User: The target is a DUF3343 domain-containing protein from Eubacteriales, and the binder is a nanobody, numbered sequentially along its chain.
Target sequence: MRRVMIVCRSQTEALRCARLLQGAGIRGVLRKPPRDKRDNSCAWGVRIQSGDLSEAQRRMSEKNFAPARVYEFDDPDEGGQK
Starting design: QVQLQESGGGLVQAGGSLRLSCAASRSGLDPNIMNWYRQPPGMQRELVATIDHRGKIYYADSVKGRFTISRDRARNTVYLQMNSLKPEDTGVYYCNALYYNRGSGEYTQYWGQGTQVTVSS

Backbone model:
């Protein structure tokens, strides 16, 4: 399944990001990104479906939220996430 | 790696019009999203308009009905047509683009240097 990770600088920032996306109807799940996608040990991510990226970017821009990184990946193991 | 260049700013009387352009230095690569922001004097930068890769458009409430965002893919240029300008529209206008990098799998955000718009009463 194609997904996007919105990498934030801390767990607190990732929670804020998830909340602002929820207000726009975008489901985000908090996840720890892999080490090669983190600038520091405190980094956390909000995972969304790749099809939601354009609306997520618009919502983040509207709320003046600037993530650290945004990357796309394939998550074949997500079927166990329930 | 991508440079964005705004142009078309200037001094205009209230009620007038300006058309801003944002040209990208790299052809053949569409951004995922293009934004126009503005920064009024002494204030925080604010979102004005958005166009995404599918052509979906958003406007801030303060500019709806007066501003129009459009894109010329052949020229890698995004425009902001600003009609019925008010003194409150004064500020530095920035374009902003989000590009997908296939090599890294990451989205990278680019900003232009800004263009001044001054609306006199």
Structures and binding effects alike are computed rather than measured, and may be mistaken. What does glutamine in place of Tyr107, in the binder's CDR3, do?

Model: It is expected to be a weaker binder, so the starting sequence remains the working design. Neither version settles into a clear modelled pose, so there are no reliable contacts to compare. The swap trades an aromatic ring for a polar amide, but how that matters cannot be read from these models.

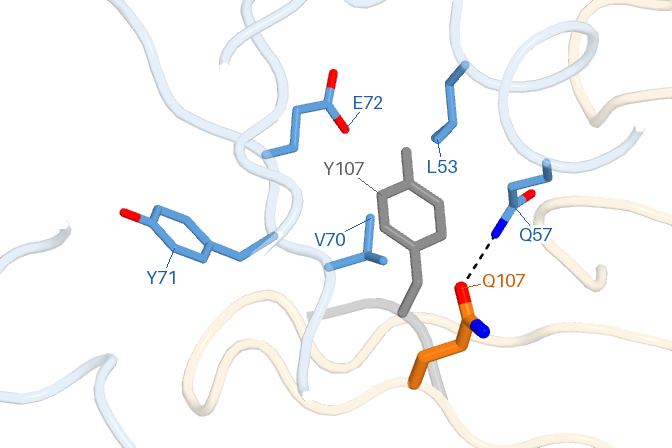
Glutamine (orange) in place of Tyr107 (gray), with target residues Leu53, Gln57, Val70, Tyr71 and Glu72 in blue. Only one of the repeated predictions is pictured each time, with dashes for its possible hydrogen bonds; the text follows the consensus of the predictions, so the two can differ.

User: What about aspartate in place of Thr108, the next residue in CDR3?

Model: Predicted affinity is lower, and the swap is not kept. Again neither model gives a dependable pose, so the contacts offer no explanation. What is certain is the chemistry: a small neutral side chain becomes a negatively charged one.

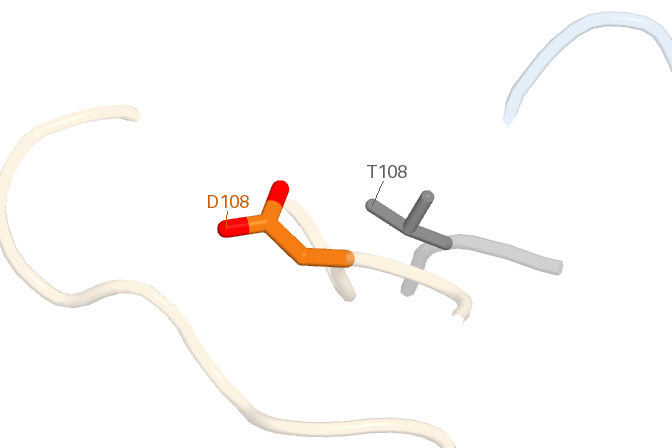
Aspartate in place of Thr108, with no target residue close enough to be drawn.

User: The next candidate moves to CDR1, with tyrosine in place of Asn32. How does it fare?

Model: It is expected to be a much stronger binder, and it becomes the working design. Asn32 had no trustworthy pose to judge by. Tyr32 rests against the target's Leu53 and Ser54, and its side chain hydrogen-bonds to the backbone of Ser54. A likely reason is that an aromatic ring offers leucine far more nonpolar surface than a small amide does, while the hydroxyl can still serve a polar neighbor.

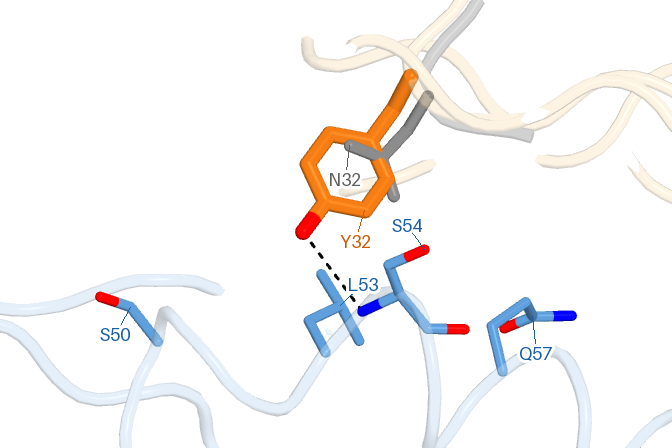
Tyrosine in place of Asn32, beside target residues Ser50, Leu53, Ser54 and Gln57.

User: And lysine in place of Tyr32, at that same position?

Model: This swap is predicted to impair binding, so Tyr32 stays. Lysine keeps no lasting contact with the target, giving up both the packing on Leu53 and Ser54 and the hydrogen bond. In CDR3, the hydrogen bond to the target's Glu72 passes from Tyr100 to Tyr107. Lysine's charged, flexible chain is probably a poor stand-in for a ring beside leucine.

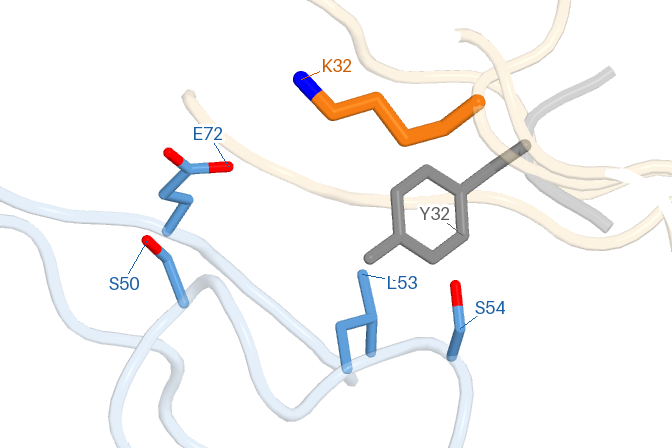
Lysine in place of Tyr32, with target residues Ser50, Leu53, Ser54 and Glu72.

User: Now that there is a clearer pose, what does alanine in place of Tyr107 do?

Model: It is expected to be a much weaker binder, and the working design is unchanged. Tyr107 packs against the target's Leu53 and Val70, and its backbone pairs with that of Val70. With alanine, the model no longer finds a convincing pose. Alanine has almost no side chain to cover those two nonpolar residues, which may be why.

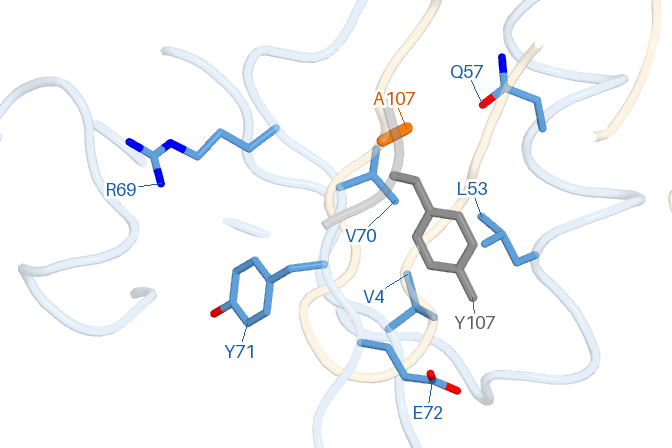
Alanine in place of Tyr107, laid onto the earlier design's pose, with target residues Val4, Leu53, Gln57, Arg69, Val70, Tyr71 and Glu72.

User: Next comes phenylalanine in place of Glu106, also in CDR3. Is it better or worse?

Model: Worse, by prediction, and Glu106 is retained. Glu106 forms a salt bridge with the target's Lys37 and Arg69. Phenylalanine lies against both and also reaches Tyr71, but a neutral ring cannot pair with their positive charges, the probable cost here. Elsewhere, the binder's Leu98 loses its packing on the target's Gln57, and Tyr107 replaces Tyr100 as the hydrogen-bonding partner of Glu72.

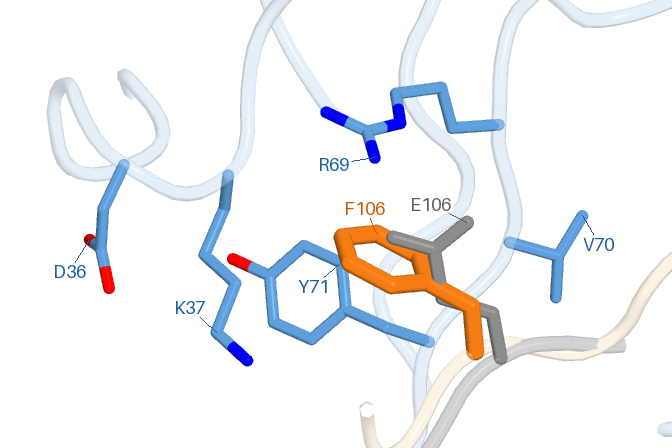
Phenylalanine in place of Glu106, with target residues Asp36, Lys37, Arg69, Val70 and Tyr71.

User: What about phenylalanine in place of Leu98, near the start of CDR3?

Model: Predicted affinity is much lower, so the swap is dropped. Leu98 packs on the target's Gln57, whereas the phenylalanine version has no pose the model can commit to. The ring is bulkier than leucine and may not fit this spot, though without a clear pose that remains a guess.

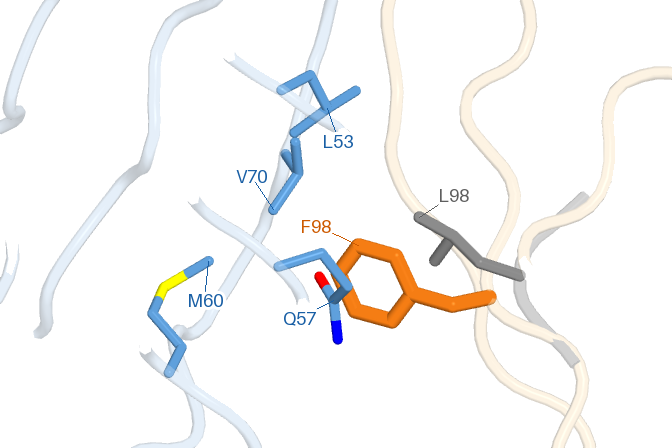
Phenylalanine in place of Leu98, laid onto the earlier design's pose, with target residues Leu53, Gln57, Met60 and Val70.

User: Back at Glu106, how does tyrosine do in its place?

Model: It is expected to be a weaker binder, and glutamate remains. Tyrosine touches the target's Lys37, Arg69 and Tyr71 and even hydrogen-bonds to Arg69, but the salt bridge is gone. A hydroxyl adds polarity, not negative charge, so it likely makes up only part of the loss. The hydrogen bond to Glu72 again shifts from Tyr100 to Tyr107.

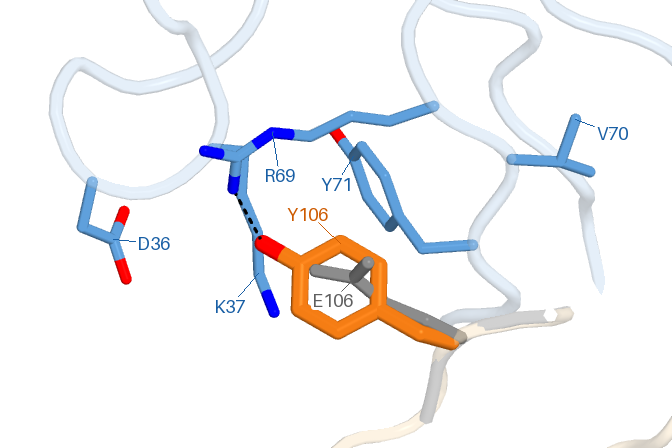
Tyrosine in place of Glu106, with target residues Asp36, Lys37, Arg69, Val70 and Tyr71.

User: And methionine in place of Tyr107, which is nonpolar and longer than alanine?

Model: The swap is predicted to impair binding severely, and Tyr107 stays. The packing on the target's Leu53 and Val70 and the backbone pairing with Val70 can no longer be placed with any confidence. Methionine is nonpolar and fairly large, so the result suggests that greasy bulk alone does not replace the aromatic ring.

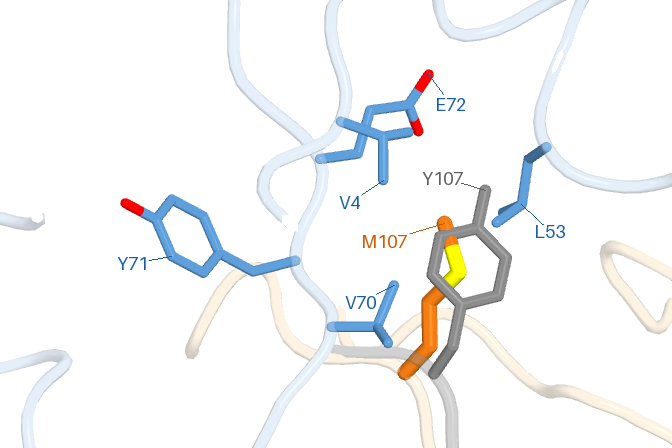
Methionine in place of Tyr107, with target residues Val4, Leu53, Val70, Tyr71 and Glu72.

User: What does valine in place of Ser104, in CDR3, change?

Model: Practically nothing: predicted affinity is about level, and the working design keeps its serine. Position 104 hydrogen-bonds to the target's Lys37 through its own backbone, and that bond is present with either residue. Since the side chain takes no part in it, a swap there plausibly matters little.

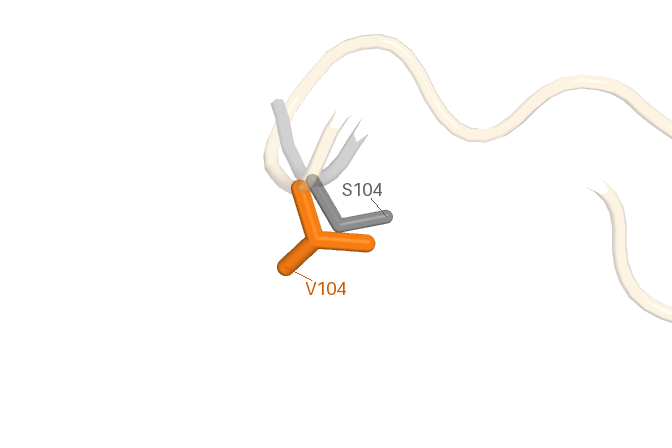
Valine in place of Ser104, with no target residue near enough to be drawn.

User: Does the larger isoleucine in place of Ser104 behave differently?

Model: No, it is expected to bind about as well as the working design, which is left as it was. The backbone hydrogen bond to the target's Lys37 persists here too. The extra bulk finds no new partner on the target, consistent with a side chain that has little say in binding.

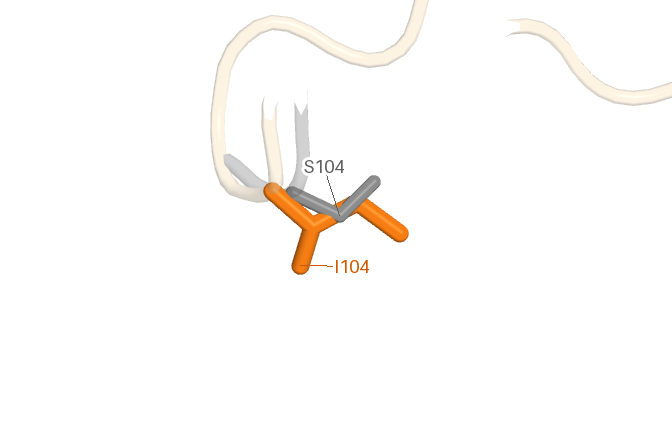
Isoleucine in place of Ser104, with no target residue near enough to be drawn.

User: Next is phenylalanine in place of Tyr99, which removes just a hydroxyl in CDR3. What is the effect?

Model: It is predicted to improve binding, and Phe99 is carried forward in the working design. Neither Tyr99 nor Phe99 holds a lasting contact with the target, so the contacts do not explain the gain. Any benefit may arise within the binder itself, but the models do not show how.

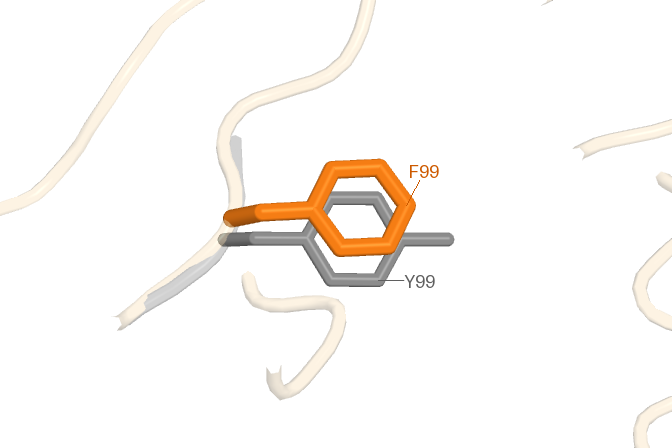
Phenylalanine in place of Tyr99, with no target residue near enough to be drawn.

User: What happens with tryptophan in place of Glu106?

Model: Predicted affinity falls sharply, and Glu106 is kept. Tryptophan spreads over the target's Val7, Lys37, Arg69, Val70 and Tyr71, but the salt bridge is lost. The binder gains contacts from Ile33 to Leu53, Gln44 to Asn64 and Leu47 to Arg58, while Tyr32 lets go of Ser54 and Tyr100 of Glu72. As with the other two rings, the missing negative charge is the likeliest common cause.

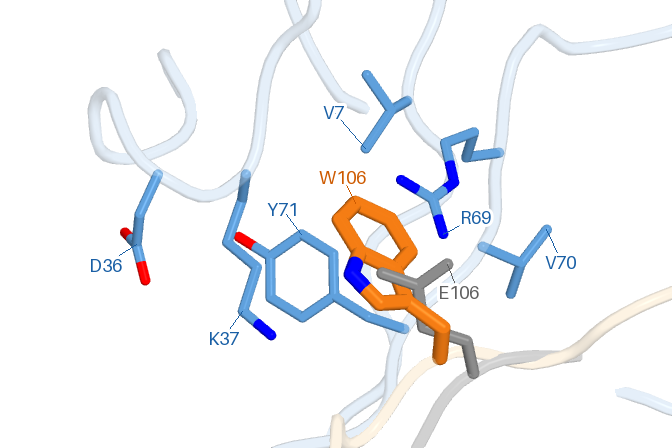
Tryptophan in place of Glu106, with target residues Val7, Asp36, Lys37, Arg69, Val70 and Tyr71.

User: In CDR2, what does valine in place of Thr50 do?

Model: It makes no real difference to predicted affinity, and threonine stays. Thr50 only grazes the target's Arg58, and valine does the same. The two side chains are close in size, and with so slight a contact, the loss of a hydroxyl seems to count for little.

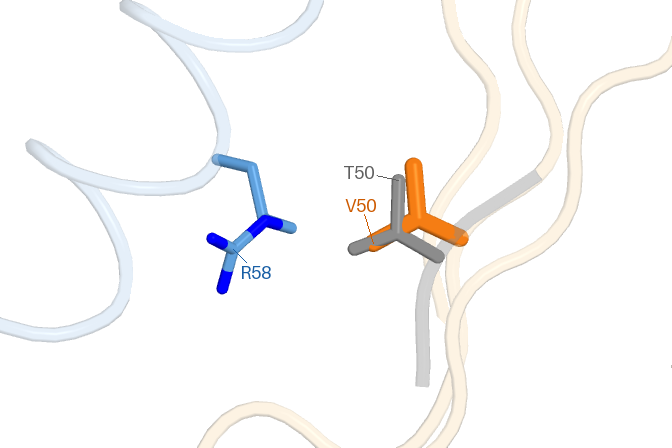
Valine in place of Thr50, with target residue Arg58.

User: Tyr100 hydrogen-bonds to an acidic target residue, Glu72. How does arginine in its place fare?

Model: It is expected to be a much weaker binder, so Tyr100 remains. Arginine does form a salt bridge with Glu72, and Tyr107 now packs on and hydrogen-bonds to that residue as well. But Tyr32 loses its hydrogen bond to the backbone of Ser54, and Glu106 its salt bridge with Lys37. Those losses may outweigh the new charge pair, though the contacts alone do not settle it.

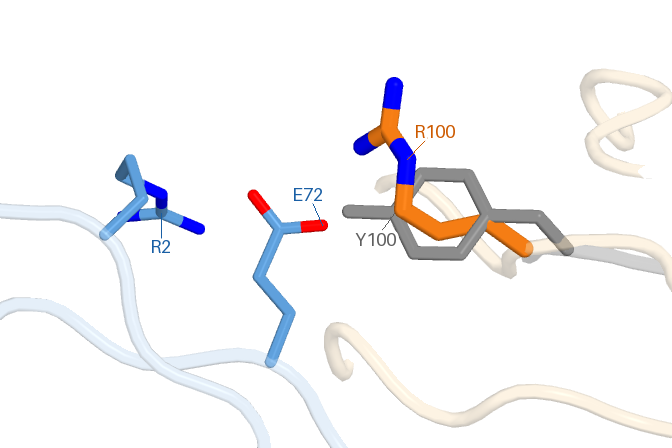
Arginine in place of Tyr100, with target residues Arg2 and Glu72.

User: And tryptophan in place of Gln109, late in CDR3?

Model: This one is predicted to impair binding badly, and glutamine stays. Gln109 makes only slight contact with the target's Gln57, while tryptophan packs firmly on it. Tyr107 also picks up a hydrogen bond to Glu72, but Tyr32 loses its bond to the backbone of Ser54. Perhaps so large a side chain disturbs its surroundings; the local contact by itself would not suggest a loss.

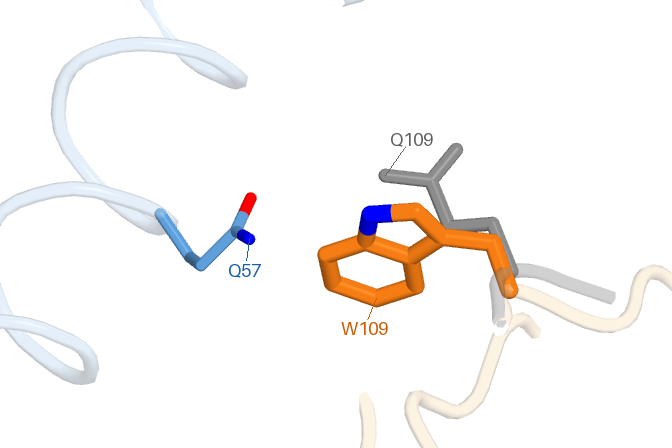
Tryptophan in place of Gln109, with target residue Gln57.

User: How about tyrosine in place of Leu98?

Model: It is expected to be a weaker binder, and leucine is retained. Both residues pack on the target's Gln57, so the listed contacts do not account for the drop. Like phenylalanine, tyrosine is bulkier than leucine, and limited room is a possible reason.

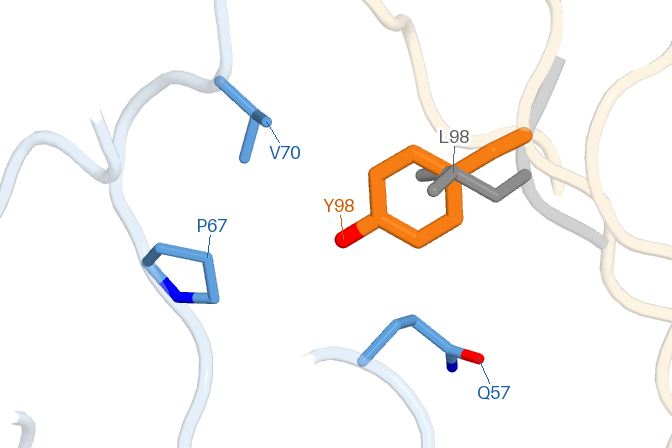
Tyrosine in place of Leu98, with target residues Gln57, Pro67 and Val70.

User: Aspartate in place of Thr108 comes up again, now on the current working design. What is the outcome this time?

Model: Predicted affinity is lower, so threonine stays. Neither residue holds a steady contact with the target. Around it, Ser104 gains a backbone hydrogen bond to Lys37, Glu106 packs on Tyr71, and the bond to Glu72 moves from Tyr100 to Tyr107. None of this explains the decline, though a new negative charge in the loop may be unwelcome.

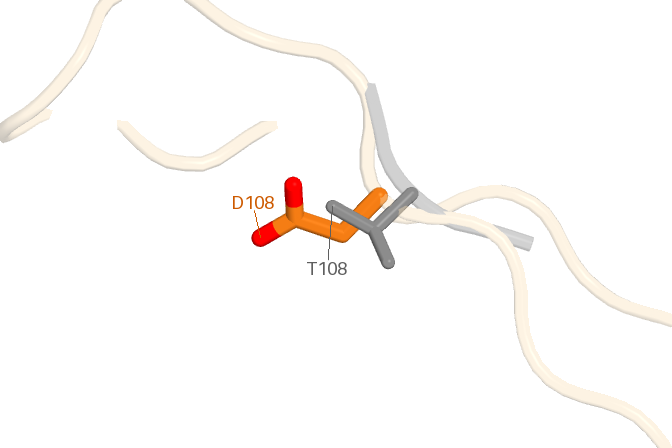
Aspartate in place of Thr108 on the later working design, with no target residue near enough to be drawn.

User: What does leucine in place of Asn35, in CDR1, do?

Model: It is predicted to improve binding, and Leu35 joins the working design. Both Asn35 and Leu35 only brush the target's Ser61. The one listed gain lies elsewhere, where the binder's Gln109 now hydrogen-bonds to the target's Gln57. That may help, but how a nonpolar residue at position 35 brings it about is unclear.

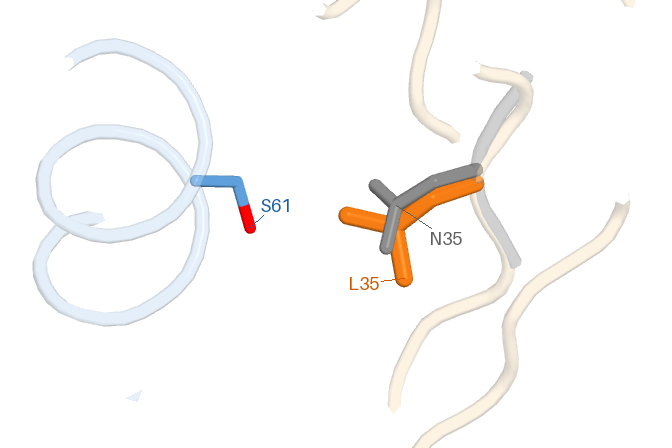
Leucine in place of Asn35, with target residue Ser61.

User: Which design is the overall best?

Model: It is the working design as it now stands, with Tyr32, Phe99 and Leu35. It is expected to be a far stronger binder than the start, and its modelled pose is a confident one.
Final design: QVQLQESGGGLVQAGGSLRLSCAASRSGLDPYIMLWYRQPPGMQRELVATIDHRGKIYYADSVKGRFTISRDRARNTVYLQMNSLKPEDTGVYYCNALFYNRGSGEYTQYWGQGTQVTVSS

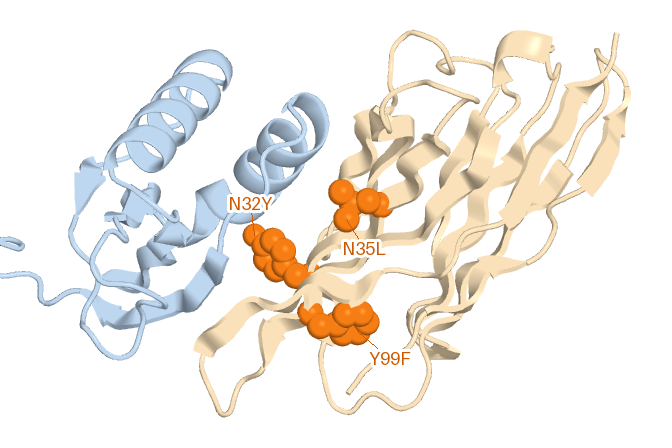
The whole final complex, with the target in pale blue, the binder in pale orange and the side chains that differ from the start as orange spheres.

User: So what does this target want from a binder?

Model: The predictions favor an aromatic residue at position 32, where tyrosine covers the target's Leu53 and Ser54; asparagine and lysine both fare worse. They favor tyrosine at 107, against Leu53 and Val70, over glutamine, alanine or methionine. At 106 they favor a negative charge facing Lys37 and Arg69, since three aromatic replacements all lose ground despite touching more of the surface. At 98, leucine against Gln57 is preferred to larger rings.

Tyr100, which bonds to Glu72, is best not exchanged for arginine, even though the charges match. Tryptophan at 109 and aspartate at 108 are also best avoided. Positions 50 and 104 tolerate the swaps tried. Phenylalanine at 99 and leucine at 35 are favored for reasons the contacts leave open. The broader lesson is that a new contact is no guarantee of a predicted gain: what it displaces counts too.